# Designing an antibody against a heptose bisphosphate phosphatase

The target was D,D-heptose 1,7-bisphosphate phosphatase from an unclassified Candidatus Micrarchaeota organism, possibly a single domain of it. The site lay mainly on two helical stretches, one near the C-terminus, with an adjoining strand and loops. It mixed charged side chains with hydrophobic patches.

Target sequence: MKKKAVFLDRDGVINEYNEGYVKNVGEFRFIEGALEGMKVLHDAGFLLFIISNQAGVAKGRVRHEDLEGIGRHMEVELGKKGVEIKKTYYCTHSREENCNCRKPKTRFLLEAAEEFGISLQDSWVVGDNTSDIKMGKDAGCKTVLVKTGLGGRDGNFNVNADFVCEDLLEAAGRIVERSAD

The binder was an antibody Fv with a heavy chain (HC) and a light chain (LC), each numbered sequentially. Below, binder residues carry a chain label, while target residues do not.

Starting design: VH: DVQLQESGPSLVKPSQTLSLTCSVTGDSVLNHTLSWIRKFPGNRLEYMGYVLDDGRINYNPSLKSRISITRDTSKNQYYLDLNSVTTEDTATYYCANTLRGYWGQGTLVTVSA VL: DIVLTQSPATLSVTPGNSVSLSCRASQSVGLMLHWYQQKSHESPRLLIKFGAVRVSGIPSRFSGSGSGTDFTLSINSVETEDFGMYFCQQFNSSPRTFGGGTKLEIK

The predicted pose of the binder on its target:
């Protein structure tokens, strides 16, 4: 039986994000309601994944070990609520490198679907950037744009999400409502 | 800012259809889950049903044979029809987006001969 | 139908004191529970969403806790404007239901 998933952007969806890079655990702050939103989705039977572009690594502004430290911190805090992230996918390339994994490319979604037996048509992408929405649509997922973080104001792609929500907690509520049938 | 406003008759005779309108300003009906909720005398609240942003509808089974919820996207309105009313349908009727906490002011409908 | 039992039905309190209001669900609703305040002649006002998350603009003296079947709304240092009805509402299962309410009144 195929499973359902939610693919989450990290910056601007789970953690606060403004103009710079989140360089380490000391700069990492959960957005209010994000942990609750993840628990709502987890308890509703969605597998949770993170897909995040981290160009700061290629640009020398984020160290690999600090990126890993953020991941461990998130796992600890989510574990306190009984919530598991199934897998985190980072693209650590710059845009100029033309890699095969940077969003809106769908490689990580397709890898997750194959590895974990996921029905993408029953799955969702939640992001604050138009690249997240394009990735989700191209892979056949449903999509939510949150107004936290960039709020879709990046302007890089002309795409429309299935929902526009204030934050991840509202997104979680809407996803569960829509999927209850 | 989003506002919801109920309108319709304040008095309906038994066996008739109660028909109410919810007008939405400040946003499109396409961006909301809209619920109809009523408050009976004695402060009991009942969730009558809701329509999702994609048009799918959920009715309270206790009302399923009598209730109809519809919307008109061009007029930015939601509608409630409740057929075959009795005096037990006397209540204050609200339209709401409960997830976001938006409520209309409510409209009292009295069912009497 | 999921039955939400609120207790106590009436709670008399002197302003400045703290109170806790209980909502018990007949079966688990996870985090899918909201708390509302309704004052006389007003529409319900959403206070706490998903059991614990305070709505923007709601005073910090309001807090929520719990999950599953047992939920608590706490009001620290009750103010005179807090008197009125308090309802919990679940949206985990169809039909969505409300509790019977707790009336908070001046002692």
């Amino acid at each position: 039986m195929k499973k359902k998933a939610v693919f989450l952007d990290r910056d601007g969806v789970i953690n606060e994000y403004n103009e710079g890079y989140v360089k380490n655990v000391g700069e990492f702050r959960f957005i209010e309601g994000a942990l609750e939103g993840m628990k709502v989705l987890h308890d509703a039977g969605f597998l949770l994944f993170i897909i995040s572009n981290q160009a700061g690594v290629a640009k020398g502004r984020v160290r690999h070990e600090d990126l890993e430290g953020i991941g461990r911190h998130m796992e600890v805090e989510l574990g306190k609520k009984g919530v598991e992230i199934k897998k985190t996918y980072y693209c650590t390339h710059s845009r100029e490198e033309n890699c095969n994994c940077r969003k809106p490319k769908t490689r990580f979604l397709l890898e997750a679907a194959e590895e974990f037996g996921i029905s993408l048509q029953d799955s969702w992408v939640v992001g604050d950037n138009t690249s997240d929405i394009k990735m989700g649509k191209d892979a056949g997922c449903k999509t939510v744009l949150v107004k936290t973080g960039l709020g879709g104001r990046d302007g890089n792609f002309n795409v429309n999400a299935d929902f526009v929500c204030e934050d991840l907690l509202e997104a979680a509520g809407r996803i569960v409502e829509r999927s209850a049938d | 800012d989003v506002q919801l406003q109920e309108s319709g008759p304040s008095l309906v005779k038994p066996s008739q259809t109660l028909s109410l309108t919810c007008s939405v300003t400040g946003d499109s009906v396409l961006n909301h889950t809209l619920s109809w909720i009523r408050k009976f005398p004695g402060n009991r609240l009942e969730y009558m049903g809701y329509v999702l942003d994609d048009g799918r509808i959920n009715y309270n089974p206790s009302l399923k044979s009598r209730i109809s919820i519809t919307r008109d996207t061009s007029k930015n309105q939601y509608y409630l029809d409740l057929n075959s009313v009795t005096t037990e349908d006397t209540a204050t009727y609200y339209c709401a987006n409960t997830l976001r906490g938006y409520w209309g002011q409510g409209t009292l409908v009295t069912v009497s001969a | 139908d999921i039955v939400l039992t609120q207790s106590p039905a009436t709670l008399s309190v002197t302003p400045g004191n703290s109170v806790s209001l209980s909502c018990r669900a007949s079966q688990s609703v996870g985090l899918m529970l909201h708390w509302y305040q309704q004052k006389s002649h007003e529409s319900p006002r959403l206070l706490i969403k998903f059991g614990a998350v305070r709505v923007s603009g709601i005073p910090s003296r309001f807090s929520g806790s719990g999950s599953g079947t047992d939920f608590t709304l706490s009001i620290n240092s009750v103010e005179t404007e807090d008197f009125g009805m308090y309802f919990c509402q679940q949206f985990n299962s169809s039909p969505r239901t409300f509790g019977g309410g707790t009336k908070l009144e001046i002692k």

All structures and binding effects here were predicted by computation, not measured in a laboratory.

## Step 1: HC H to Q at position 32 and L to W at position 34

Neither CDR-H1 residue had a steady contact with the target. The pair of substitutions was predicted to be advantageous and was kept. HC Q32 hydrogen-bonded to R174, while HC W34 stayed out of contact. Glutamine's amide oxygen suits an arginine partner and may explain the gain, although tryptophan could have helped by supporting the loop.

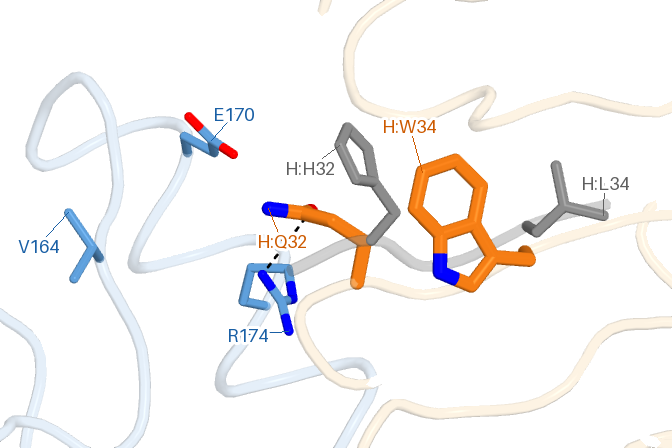
HC H to Q at position 32 and L to W at position 34 with V164, E170 and R174; close-ups show old side chains in gray, new ones in orange and target residues in blue. In every panel, a dashed line is a polar contact in that particular model; the text goes by what most predictions agree on, which may be fewer bonds.

## Step 2: LC M to R at position 32 and A to T at position 52

LC M32 in CDR-L1 rested against V40, and LC A52 in CDR-L2 had no lasting contact. The variant scored above the best design so far and replaced it. LC R32 lay against both V40 and V176, and LC T52 grazed E36. Arginine's long aliphatic stem can cover hydrophobic surface, but either substitution could have been responsible.

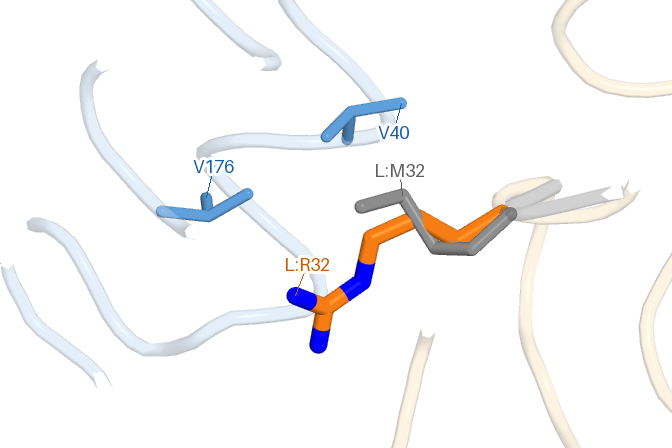
LC M to R at position 32 with V40 and V176.

## Step 3: LC G to N at position 30, G to A at position 51 and N to K at position 92

LC G30 in CDR-L1 just brushed D43, while LC G51 in CDR-L2 and LC N92 in CDR-L3 made no steady contact. This design was predicted to bind more tightly, and all three substitutions were carried forward.

Only LC N30 touched the target, settling against D43. In CDR-H3, HC L99 gained packing against E170, and HC R100 gained a hydrogen bond to the V164 backbone. Replacing two flexible glycines may have steadied the loops and adjusted the fit.

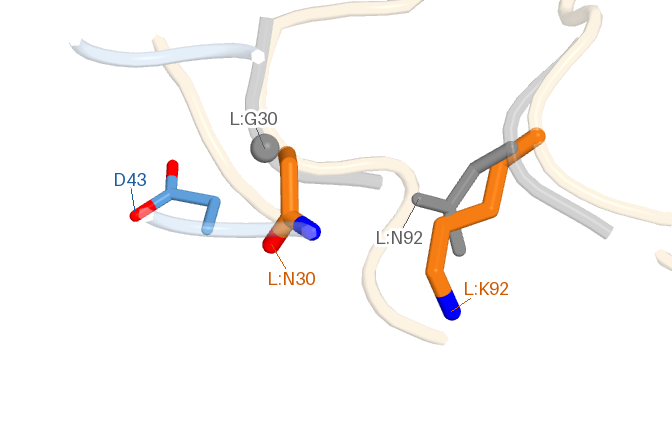
LC G to N at position 30 and N to K at position 92 with D43.

## Step 4: LC S to G at position 93 and S to N at position 94

Neither CDR-L3 serine engaged the target. The substitutions were predicted to be tolerated, without a gain, and were not kept. The new residues also made no steady contact, which probably explains the indifference.

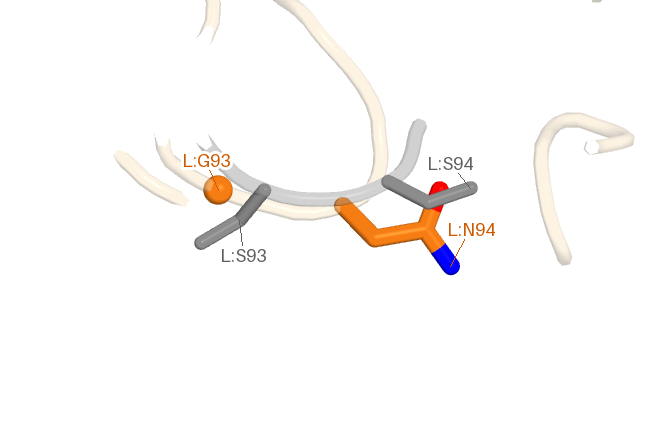
LC S to G at position 93 and S to N at position 94, with no target residue near enough to draw.

## Step 5: LC L to F at position 31 and R to K at position 32

In CDR-L1, LC L31 nestled against E36, K39 and V40, and LC R32 now touched only V176. The pair was predicted to be severely damaging and was dropped. The antibody could not be placed reliably on the target. A rigid ring may have fitted poorly in leucine's place against the helix, though lysine could have contributed.

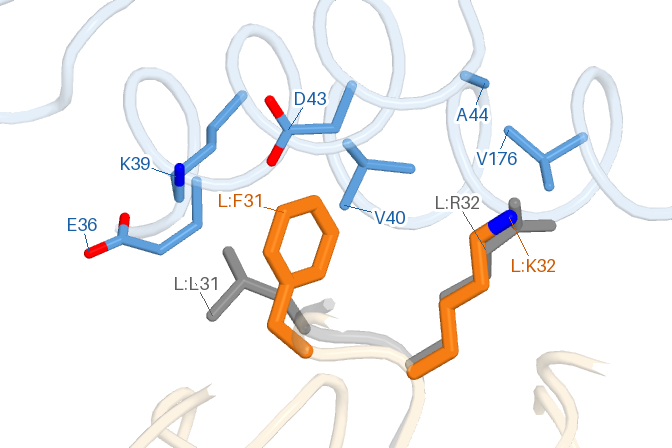
LC L to F at position 31 and R to K at position 32 with E36, K39, V40, D43, A44 and V176.

## Step 6: HC S to L at position 28 and N to K at position 58; LC S to N at position 94

These residues, in CDR-H1, CDR-H2 and CDR-L3 respectively, had no steady contacts. The variant scored about level with the best design so far, which stayed. Only HC K58 reached the target, hydrogen-bonding to the backbone of the terminal D181, while HC R100 lost its bond to V164. A bond to a potentially mobile chain end may be worth little.

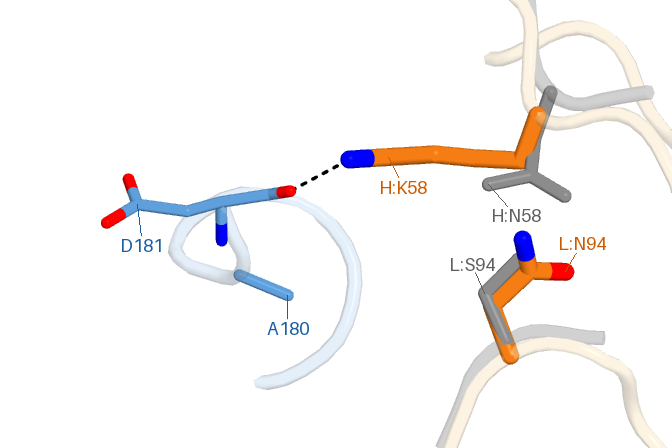
HC N to K at position 58 and LC S to N at position 94 with A180 and D181.

## Step 7: HC N to E at position 31 and I to V at position 57; LC R to M at position 32

HC N31 in CDR-H1 hydrogen-bonded to R174 through its backbone, HC I57 in CDR-H2 had no contact, and LC R32 touched V176. Predicted binding was essentially unchanged, so nothing was carried forward.

HC E31 kept the backbone bond, HC V57 remained out of contact and LC M32 still covered V176, although the HC R100 bond to V164 disappeared. This suggested that LC position 32 did not need a positive charge.

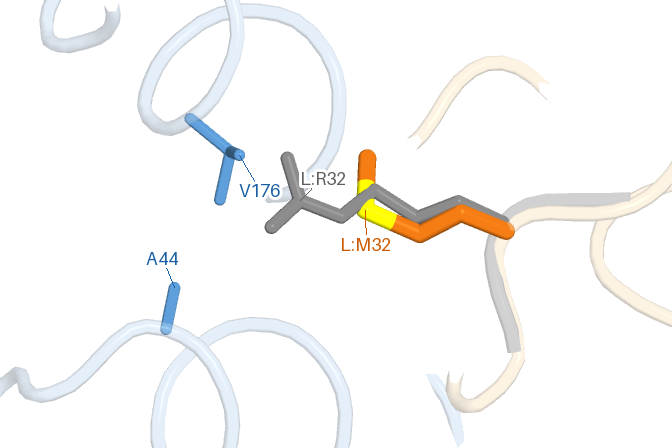
LC R to M at position 32 with A44 and V176.

## Step 8: HC N to L at position 31 and N to K at position 58

HC N31 offered its backbone to R174, and HC N58 had no steady partner. The substitutions were predicted to be tolerated but no better, and were set aside. HC L31 preserved the bond, as glutamate had, presumably because it required no particular side chain. HC K58 formed a salt bridge with D181, a contact that again came without a net benefit.

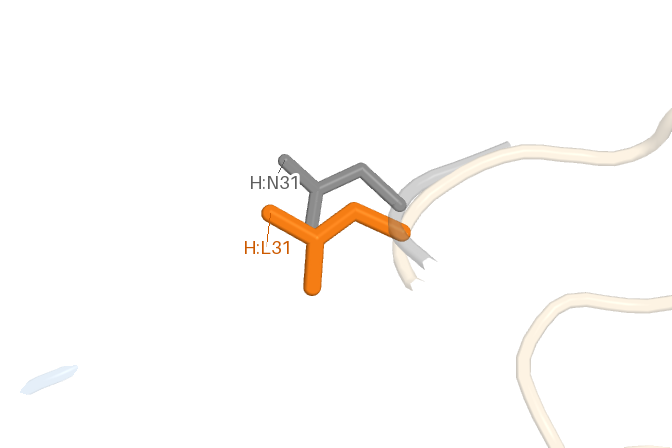
HC N to L at position 31, with no target residue near enough to draw.

## Step 9: HC D to Q at position 54; LC F to Y at position 50

HC D54 in CDR-H2 lay against R178 and formed a salt bridge with it. LC F50 in CDR-L2 covered V40, L169 and G173. The variant was predicted to bind more weakly and was discarded.

HC Q54 still touched R178 but lacked the charge for a salt bridge, and LC Y50 lost G173. HC L99 also lost E170 and G173, and HC R100 lost V164. The missing charge, an extra hydroxyl on a hydrophobic patch, or both may have loosened the fit.

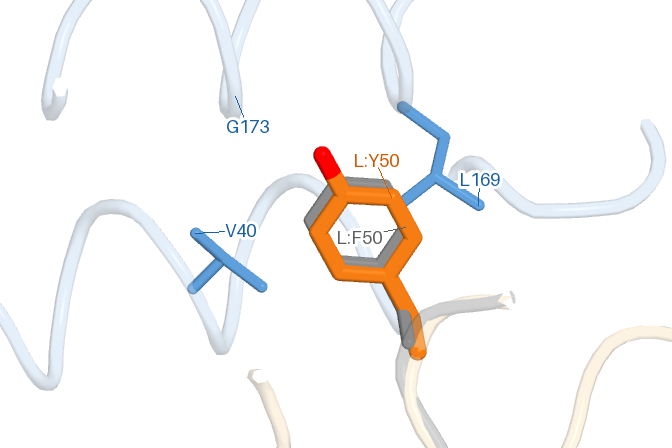
LC F to Y at position 50 with V40, L169 and G173.

## Step 10: HC D to M at position 53; LC F to Q at position 50

HC D53 in CDR-H2 touched F163 and formed salt bridges with R174 and R178, while LC F50 covered its hydrophobic patch. The variant scored far below the best design so far, which stood. No dependable binding arrangement emerged. Both substitutions plausibly mismatched their surroundings: methionine could not balance two arginines, and glutamine put a polar amide over nonpolar surface.

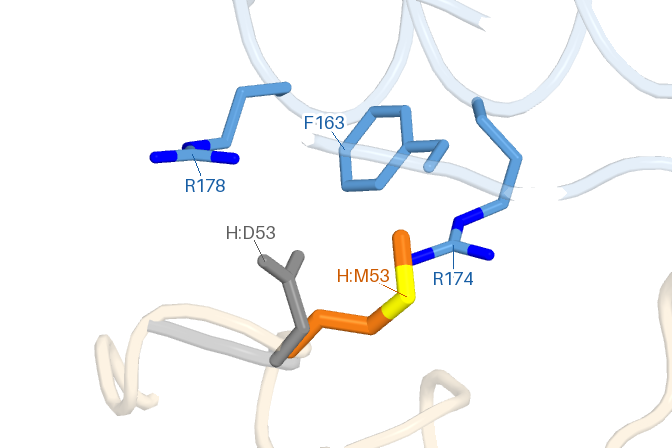
HC D to M at position 53 with F163, R174 and R178, overlaid on the earlier design's pose.

## Step 11: HC L to Y at position 99; LC L to Y at position 31 and F to E at position 50

HC L99 fitted against E170, G173 and R174, LC L31 against E36, K39 and V40, and LC F50 against V40, L169 and G173. Together, the substitutions were predicted to destabilize the complex greatly and were rejected. The binding geometry became uncertain. The tyrosines may have crowded the helices, and glutamate would have been costly to bury against hydrophobic residues.

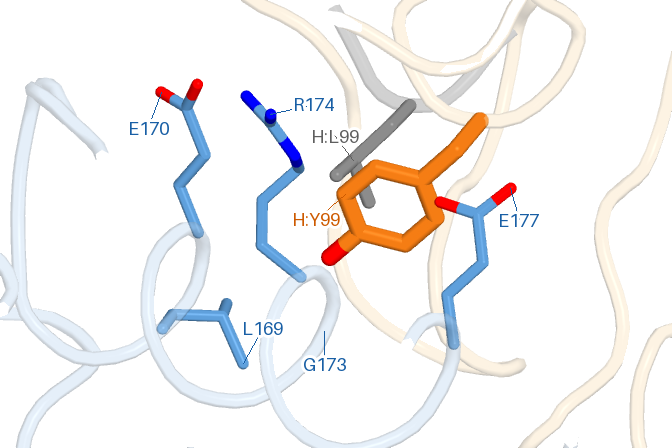
HC L to Y at position 99 with L169, E170, G173, R174 and E177.

## Step 12: HC L to K at position 52 and R to W at position 100

HC L52 in CDR-H2 leaned on E177. HC R100 lay against E170, formed a salt bridge with it and hydrogen-bonded to the V164 backbone. This pair was predicted to be highly damaging and was not kept.

HC K52 gained hydrogen bonds to the E177 and A180 backbones and a salt bridge with D181, and HC R56 also bonded to the A180 backbone. However, HC W100 retained only packing against E170, HC Q32 lost R174, and HC L99 lost E170 and R174. New bonds at the target's tail apparently could not offset losses in the center.

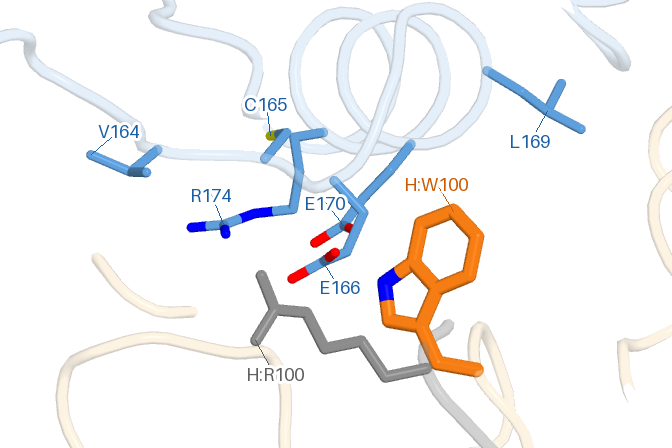
HC R to W at position 100 with V164, C165, E166, L169, E170 and R174.

## Step 13: HC D to G at position 54 and L to Y at position 99; LC L to Y at position 31

HC D54 paired with R178, while HC L99 and LC L31 each rested on one of the two helices. The design was predicted to bind far more weakly and was dropped, with no reliable placement on the target. LC F50 was intact this time, so suspicion fell on the bulky tyrosines, although glycine also removed a charge partner for R178.

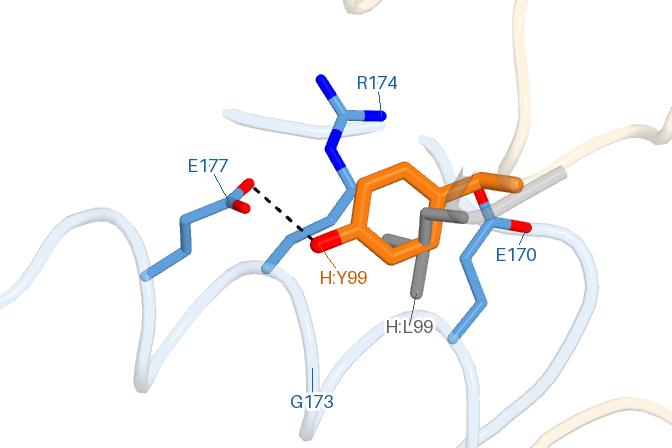
HC L to Y at position 99 with E170, G173, R174 and E177.

## Step 14: HC R to H at position 100; LC L to W at position 31 and R to H at position 96

HC R100 held E170 and V164, LC L31 touched E36, K39 and V40, and LC R96 in CDR-L3 formed a salt bridge with E177. The variant scored well below the best design so far and was discarded.

HC H100 kept packing and a hydrogen bond with E170, but LC H96 lost contact. LC W31 touched K39 and hydrogen-bonded to D43, giving up E36 and V40. Packing of HC T33 against E177 and HC L99 against E170 also vanished. The shorter, mostly neutral histidines sacrificed both salt bridges, probably compounding the tryptophan's poorer fit.

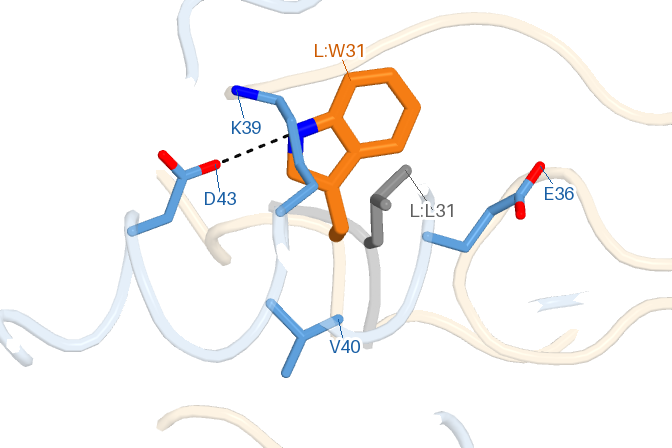
LC L to W at position 31 with E36, K39, V40 and D43.

## Step 15: HC L to I at position 99; LC F to L at position 50

HC L99 and LC F50 met the C-terminal helix, and both touched G173. The substitutions were predicted to destabilize the complex severely and were not adopted. No trustworthy arrangement was found, even though both residues remained hydrophobic. Glycine leaves the helix backbone exposed, so shape probably mattered: isoleucine branches earlier than leucine, and leucine lacks phenylalanine's broad face.

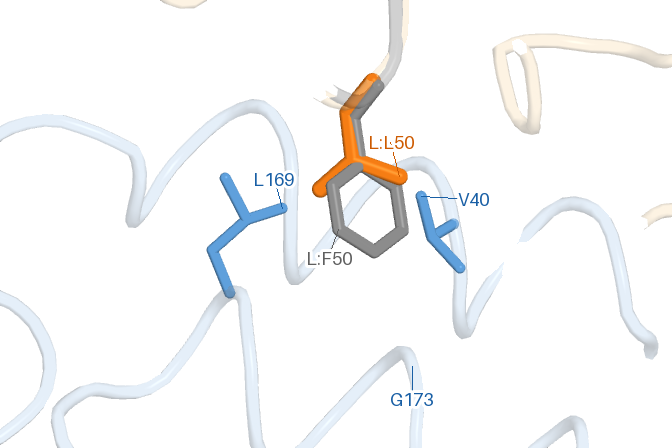
LC F to L at position 50 with V40, L169 and G173, overlaid on the earlier design's pose.

## The overall best design

The design from step 3 was the best overall. It scored far above the start and had a confidently predicted interface. It carried HC Q32 and W34, and LC N30, R32, A51, T52 and K92.

Final design: VH: DVQLQESGPSLVKPSQTLSLTCSVTGDSVLNQTWSWIRKFPGNRLEYMGYVLDDGRINYNPSLKSRISITRDTSKNQYYLDLNSVTTEDTATYYCANTLRGYWGQGTLVTVSA VL: DIVLTQSPATLSVTPGNSVSLSCRASQSVNLRLHWYQQKSHESPRLLIKFATVRVSGIPSRFSGSGSGTDFTLSINSVETEDFGMYFCQQFKSSPRTFGGGTKLEIK

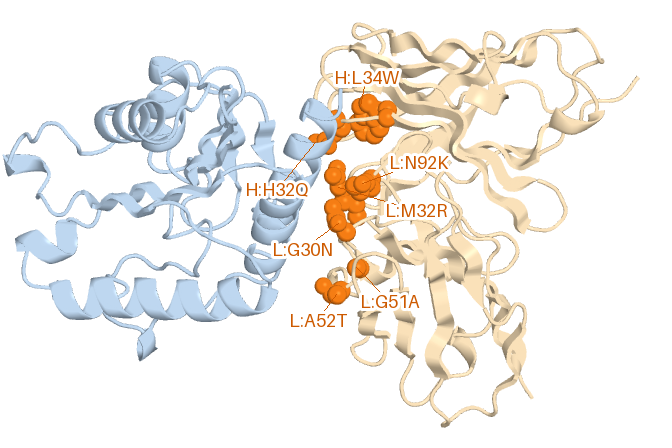
The whole final complex, with the target in pale blue, the binder in pale orange and side chains that differ from the start as orange spheres.

## What the predictions favored

Substitutions were always tested together, so the preferences at individual positions remain inferences. The predictions favored closely fitting hydrophobic side chains on the helices: HC L99 over E170, G173 and R174, LC F50 over V40, L169 and G173, and LC L31 against E36, K39 and V40.

Around these, they favored complementary charges: aspartate at HC positions 53 and 54 for the R174 and R178 pair, and arginine at HC position 100 for E170 and LC position 96 for E177. An amide at HC position 32 suited R174, asparagine at LC position 30 reached D43, and either arginine or methionine at LC position 32 covered V176.

HC position 31 and LC positions 93 and 94 appeared permissive, and extra bonds to D181 brought no evident gain. The predictions argued against aromatic rings at HC position 99 or LC position 31, replacing LC F50, and giving up the salt bridges to E170, R174, E177 and R178.